User: The target is sulredoxin, from Archaea.

Target sequence: MGFEKVCKVLDIKNGTMKKFEIGGKEILISNIDGKYYAINNKCTHRNGDLSQGKLEGNIVTCPKHGSKFDITTGKVLSGPKIPLLKLKINDEERYEIKIEEDFLYVKI

Starting minibinder sequence: MIKKLEKLIRKQKKVFNELLYYSKNGPGGPYKHKTRKQILEMAEDVAMAIGKNLKKLKRLKKKKANQ

Structure prediction before any mutation:
């Protein structure tokens, strides 16, 4: 367990997110106003690919059923859109990031 | 409490049948922008919720019968 080198800081433009496979895990890394965040990429509802979803400010929306997460914390903001059902889903795991010499590292 | 839960279960069963129809026959109606797999996943979630509510209903009816 330790920091794994991921990419150059400049590879992730402001207001965007990218998926990386690191140590057998899918990690979603975002750049929000020059700050970088890492959360698990698989939606906790039905393993939707969050990197293929929509990022609006700090909010990522899963493309499968519309679950919403705060990308800076991993916390669920709303569950999937299912008629007559408010399904509670788990938060996404957050990973620690550090920046050294223009490179991003994620602690696995 | 019992009546409200029974009404919810009936509505959920109708929703379940609708989702199952579109998962089998292709996306349409309210689900025209979803894949069959996504619709089936929604149906599975509703079916599980129905099961939990049926268990709750059974418990509530047993409690009322013992009063």
């Amino acid at each position: 367990m330790g920091f794994e080198k991921v990419c150059k800081v400049l590879d992730i433009k402001n207001g965007t997110m990218k998926k990386f496979e690191i140590g057998g895990k899918e990690i979603l890394i975002s750049n929000i106003d020059g700050k970088y965040y890492a959360i698990n990429n698989k939606c906790t509802h039905r393993n939707g690919d969050l990197s293929q979803g929509k990022l609006e400010g700090n909010i990522v929306t899963c493309p499968k059923h519309g679950s919403k997460f705060d990308i800076t914390t991993g916390k669920v903001l709303s569950g999937p859109k299912i008629p007559l059902l408010k399904l509670k889903i788990n938060d996404e795991e957050r990973y620690e990031i550090k920046i050294e010499e223009d490179f991003l590292y994620v602690k696995i | 409490m019992i009546k409200k839960l029974e009404k919810l279960i009936r509505k959920q069963k109708k929703v379940f049948n609708e989702l199952l129809y579109y998962s089998k026959n292709g996306p349409g109606g309210p689900y025209k922008h979803k894949t069959r797999k996504q619709i089936l996943e929604m149906a599975e979630d509703v079916a599980m919720a129905i099961g939990k509510n049926l268990k709750k209903l059974k418990r509530l009816k047993k409690k009322k019968a013992n009063q």

Advisor: All structures and outcomes discussed here are computed by a structural model, so they are plausible but unconfirmed by measurement.

User: What happens with A to M at position 49 of the binder?

Advisor: This variant comes out far behind the starting design in the prediction. A49, in the binder's second helix, rests against target L85, and with methionine the model cannot place the binder reliably. The longer side chain may not fit there. The starting design remains the reference, the best design so far.

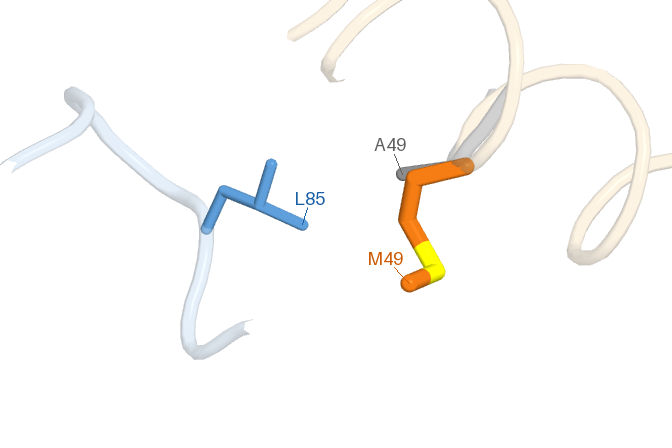
A to M at position 49 beside target L85, with the old side chain gray, the new one orange and the target's residues blue. Throughout, dashed lines are the polar contacts of just the one model drawn; the text follows the consensus of the predictions, so the two can differ.

User: And A to G at position 49?

Advisor: That is predicted to be about neutral, so the reference stays. Glycine gives up the contact with target L85, and binder D45 stops leaning on target I82. Those contacts seem to matter little here, or something offsets their loss.

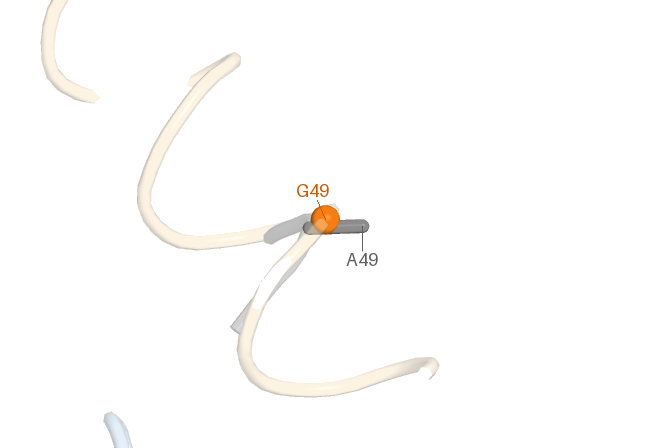
A to G at position 49, with the old binder laid onto the new pose.

User: What about Q to V at position 38?

Advisor: The mutation is expected to help, and this variant becomes the reference. Like glutamine, valine in this second-helix position sits against target K64 and H65 and keeps a backbone hydrogen bond to H65. Binder M42 also gains contact with target P83. A compact nonpolar side chain may let the helix settle more snugly against these loops.

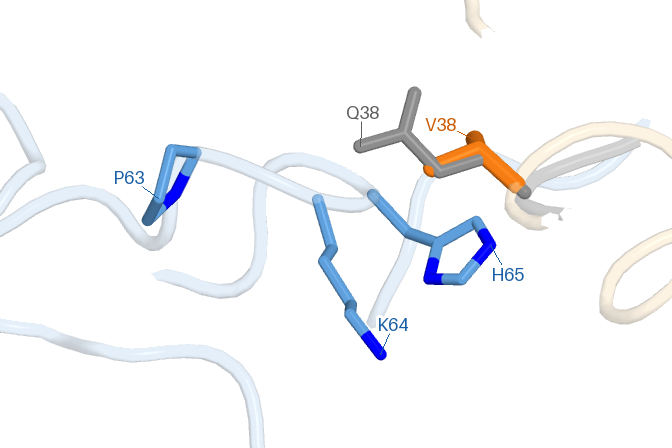
Q to V at position 38, with target P63, K64 and H65.

User: With V38 carried forward, how does L to I at position 8 fare?

Advisor: It comes out behind in the prediction. L8, in the first helix, only grazes target L84, and isoleucine makes no lasting target contact. Its branching near the backbone may suit the helix less well, though so faint a contact explains little.

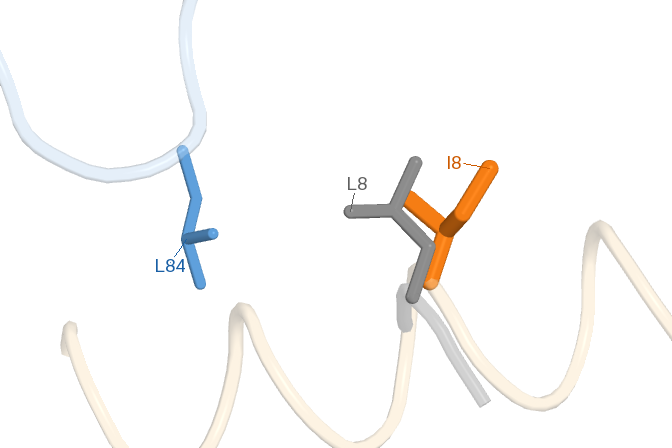
L to I at position 8, with target L84.

User: What does E to T at position 41 do?

Advisor: It is predicted to be strongly deleterious. E41, in the second helix, lies against target R46 and H65 and forms a salt bridge with target K64. With threonine, no dependable binding arrangement emerges. A short, uncharged side chain probably cannot replace either the reach or the charge of glutamate.

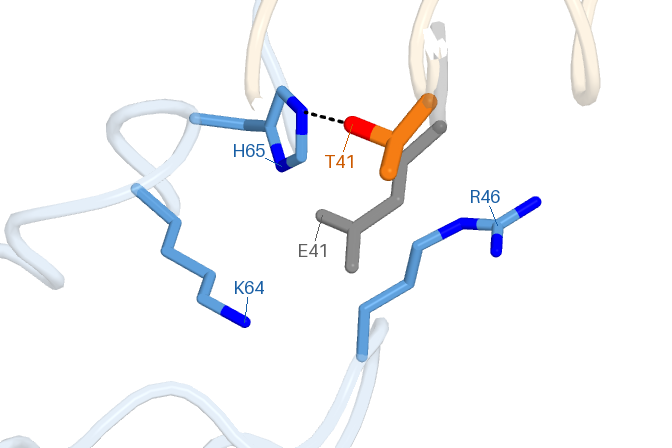
E to T at position 41, with target R46, K64 and H65.

User: How about V to M at position 15?

Advisor: By the model, this variant is less likely to bind. Both side chains reach from the first helix to target P83 and L84. Binder L8 and V46 gain contacts with target L84 and L85, respectively, but binder M42 loses target P83. The extra bulk may shift the fit unfavorably despite the added contacts.

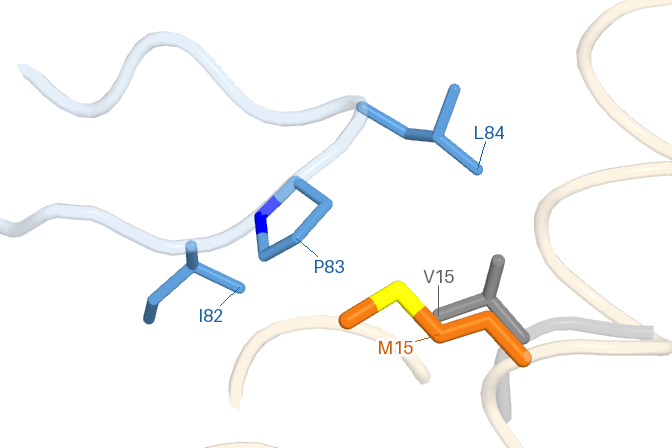
V to M at position 15, with target I82, P83 and L84.

User: And E to A at position 41?

Advisor: Alanine is expected to hurt badly. The model no longer settles on a placement for the binder. Alanine favors helices, so the likely cause is the missing glutamate, with its salt bridge to target K64 and its contacts with target R46 and H65.

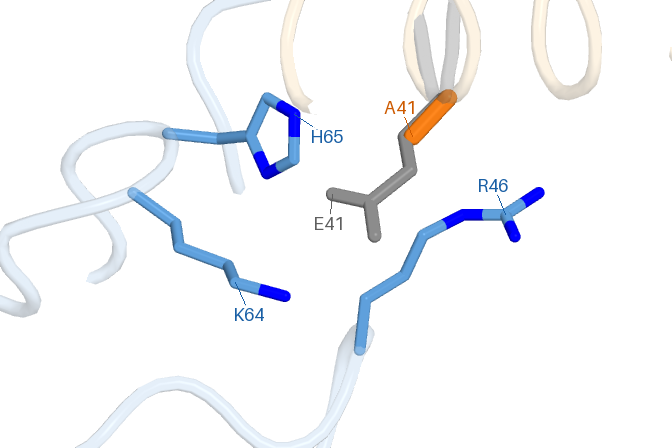
E to A at position 41, with the variant laid onto the earlier design's pose beside target R46, K64 and H65.

User: What about V to I at position 15?

Advisor: The prediction puts it behind the reference. Isoleucine still meets target P83 and L84, but binder Q12 no longer nestles against L84. Both larger replacements do worse than valine, which suggests that room is limited here.

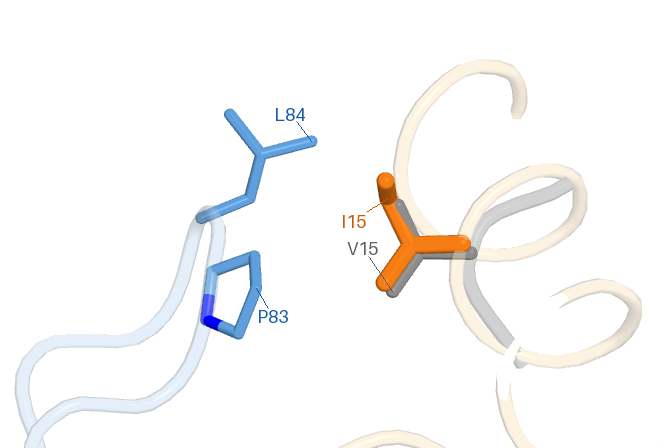
V to I at position 15, with target P83 and L84.

User: How does Q to V at position 12 turn out?

Advisor: It is predicted to be deleterious. Q12, in the first helix, touches target L84 and hydrogen bonds to its backbone. Valine keeps the touch, but its side chain cannot make that bond, and binder M42 loses contact with target P83. The glutamine amide probably helps hold this nonpolar loop in register.

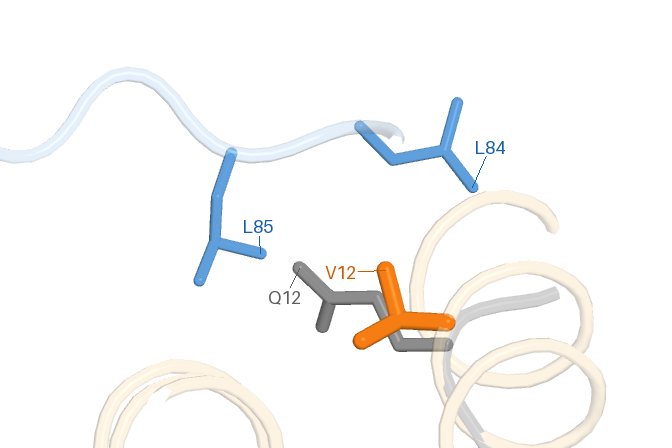
Q to V at position 12, with target L84 and L85.

User: What follows from D to Q at position 45?

Advisor: The variant is far less likely to bind, by the model. D45, in the second helix, hydrogen bonds to target H45, forms a salt bridge with target R46 and rests on target I82. With glutamine, the binder's placement becomes uncertain. Removing the charge and lengthening the side chain could each upset this arrangement.

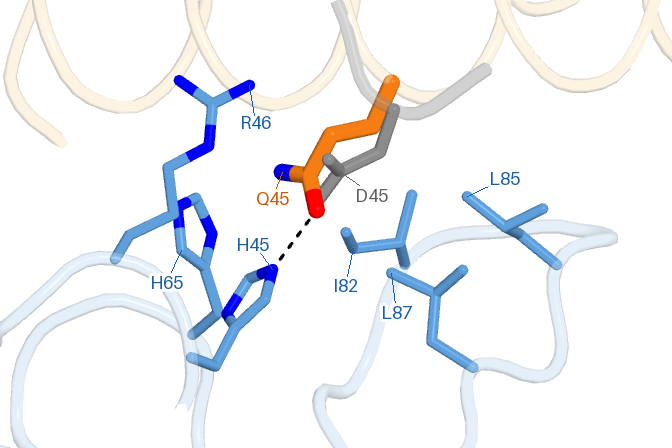
D to Q at position 45, with target H45, R46, H65, I82, L85 and L87.

User: And E to H at position 41?

Advisor: This one comes out behind in the prediction, though less severely than threonine or alanine. Histidine preserves the contacts with target R46 and H65 but loses the salt bridge to target K64. Together, the three variants suggest that filling this space keeps the binder seated, while the negative charge adds a further benefit.

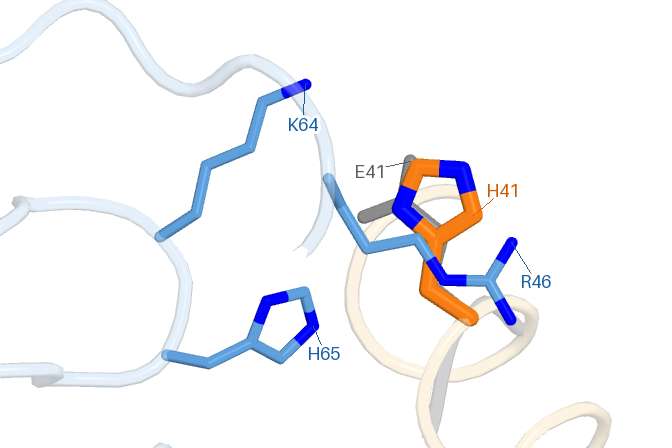
E to H at position 41, with target R46, K64 and H65.

User: What does K to E at position 11 do?

Advisor: It is expected to make little difference, and the reference keeps K11. Either residue in this first-helix position merely brushes target L84. Neither has a charged partner on the target, which may be why the reversal is tolerated.

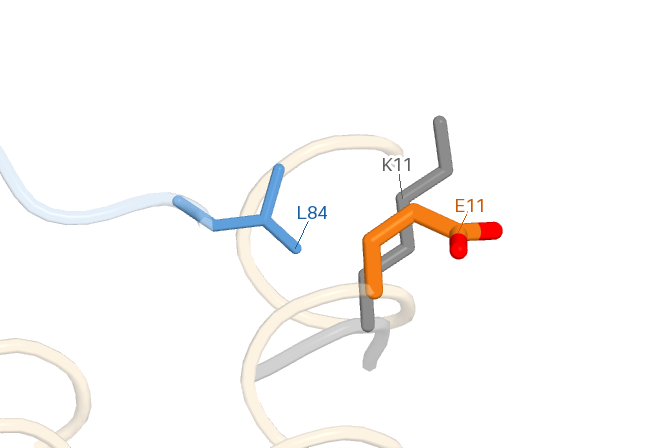
K to E at position 11, with target L84.

User: How about D to F at position 45?

Advisor: Phenylalanine is predicted to be highly deleterious, leaving no trustworthy model of the complex. Its bulky ring can reproduce neither the hydrogen bond to target H45 nor the salt bridge to target R46. As with glutamine, the result points to a need for a small acidic residue, even with nonpolar target I82 alongside.

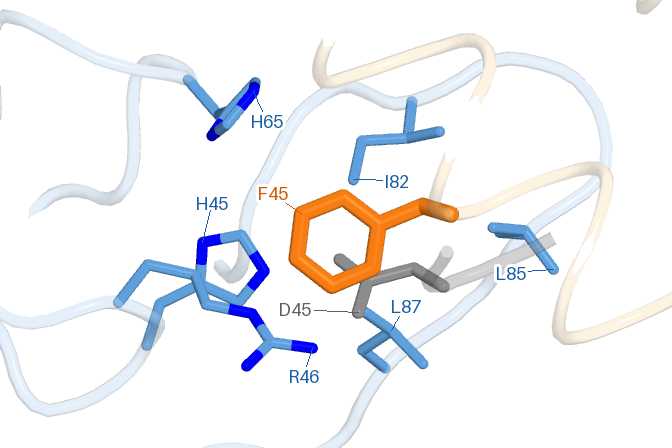
D to F at position 45, with target H45, R46, H65, I82, L85 and L87.

User: What happens with K to E at position 37?

Advisor: This variant comes out ahead in the prediction and becomes the reference. K37, in the second helix, holds a positive charge close to target K64. Glutamate forms a salt bridge with that lysine instead, and binder E41 gains a close contact with it too. Turning repulsion into attraction is the likely reason for the gain.

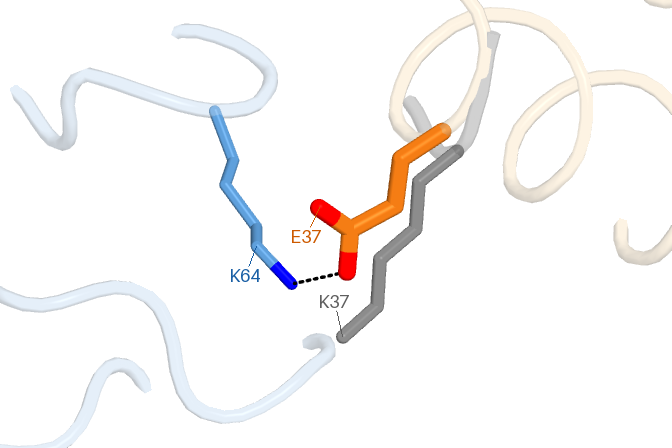
K to E at position 37, with target K64.

User: With E37 and V38 in place, what about L to Q at position 8?

Advisor: The mutation is expected to hurt. Glutamine skims target L84 much as leucine does, but binder Q12 loses both its contact with L84 and its hydrogen bond to that residue's backbone. L8 may act indirectly, helping to position the first helix.

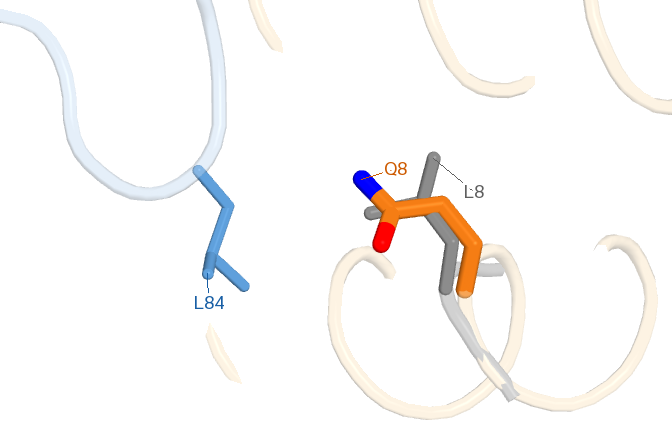
L to Q at position 8, with target L84.

User: How does A to G at position 49 fare on this reference?

Advisor: Here it is predicted to be beneficial, and the variant becomes the reference. Alanine sits against target L85, whereas glycine makes only a glancing contact, which does not itself explain the gain. The same mutation is about neutral in the starting design, which lacks E37 and V38, so its effect appears to depend on the surrounding sequence.

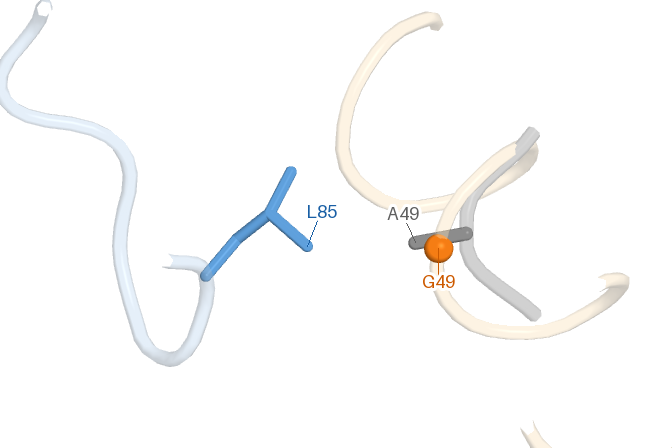
A to G at position 49, with target L85.

User: And L to F at position 8?

Advisor: It falls far behind in the prediction, so L8 stays. Leucine's light touch on target L84 gives way to no consistent target contact, and the binder sits differently on the target. The large ring may disturb how the first helix is positioned, in keeping with an indirect role for leucine.

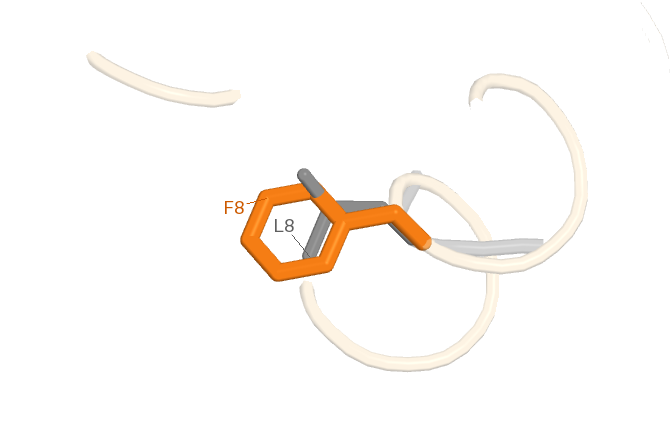
L to F at position 8, with the old binder laid onto the new pose.

User: Which design is best overall?

Advisor: It is the one combining K to E at position 37, Q to V at position 38 and A to G at position 49. It comes out far ahead of the starting design in the prediction, and its interface is modelled with confidence.

Final sequence: MIKKLEKLIRKQKKVFNELLYYSKNGPGGPYKHKTREVILEMAEDVAMGIGKNLKKLKRLKKKKANQ

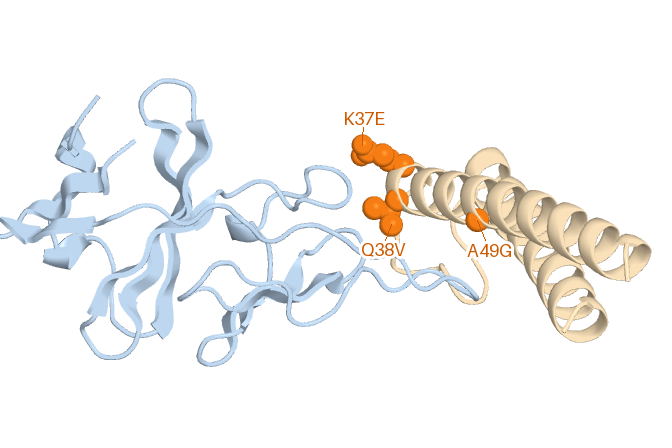
The whole final complex, with the target pale blue, the binder pale orange and the side chains that differ from the start as orange spheres.

User: What does this target want from a binder?

Advisor: The predictions favor an acidic second helix facing the target's basic loops. Binder E37 and E41 pair with target K64, while binder E44 and D45 pair with target R46, and D45 also hydrogen bonds to target H45. Positions 41 and 45 look especially demanding, preferring glutamate and aspartate, respectively, to every replacement tried.

They also favor closely fitted nonpolar contacts: binder V38 against target K64 and H65, binder M42 against target H65, I82 and P83, and binder V15 against target P83 and L84. Binder Q12 adds a hydrogen bond to the backbone of target L84. The roles of M42 and E44 rest on modelled contacts alone, since neither is mutated.

On the binder, the predictions argue against a positive charge at 37, losing the acid at 41 or 45, losing the amide at 12, and extra bulk at 15 or 49, where glycine is favored once E37 and V38 are present. They also favor keeping leucine at 8, however little of the target it touches.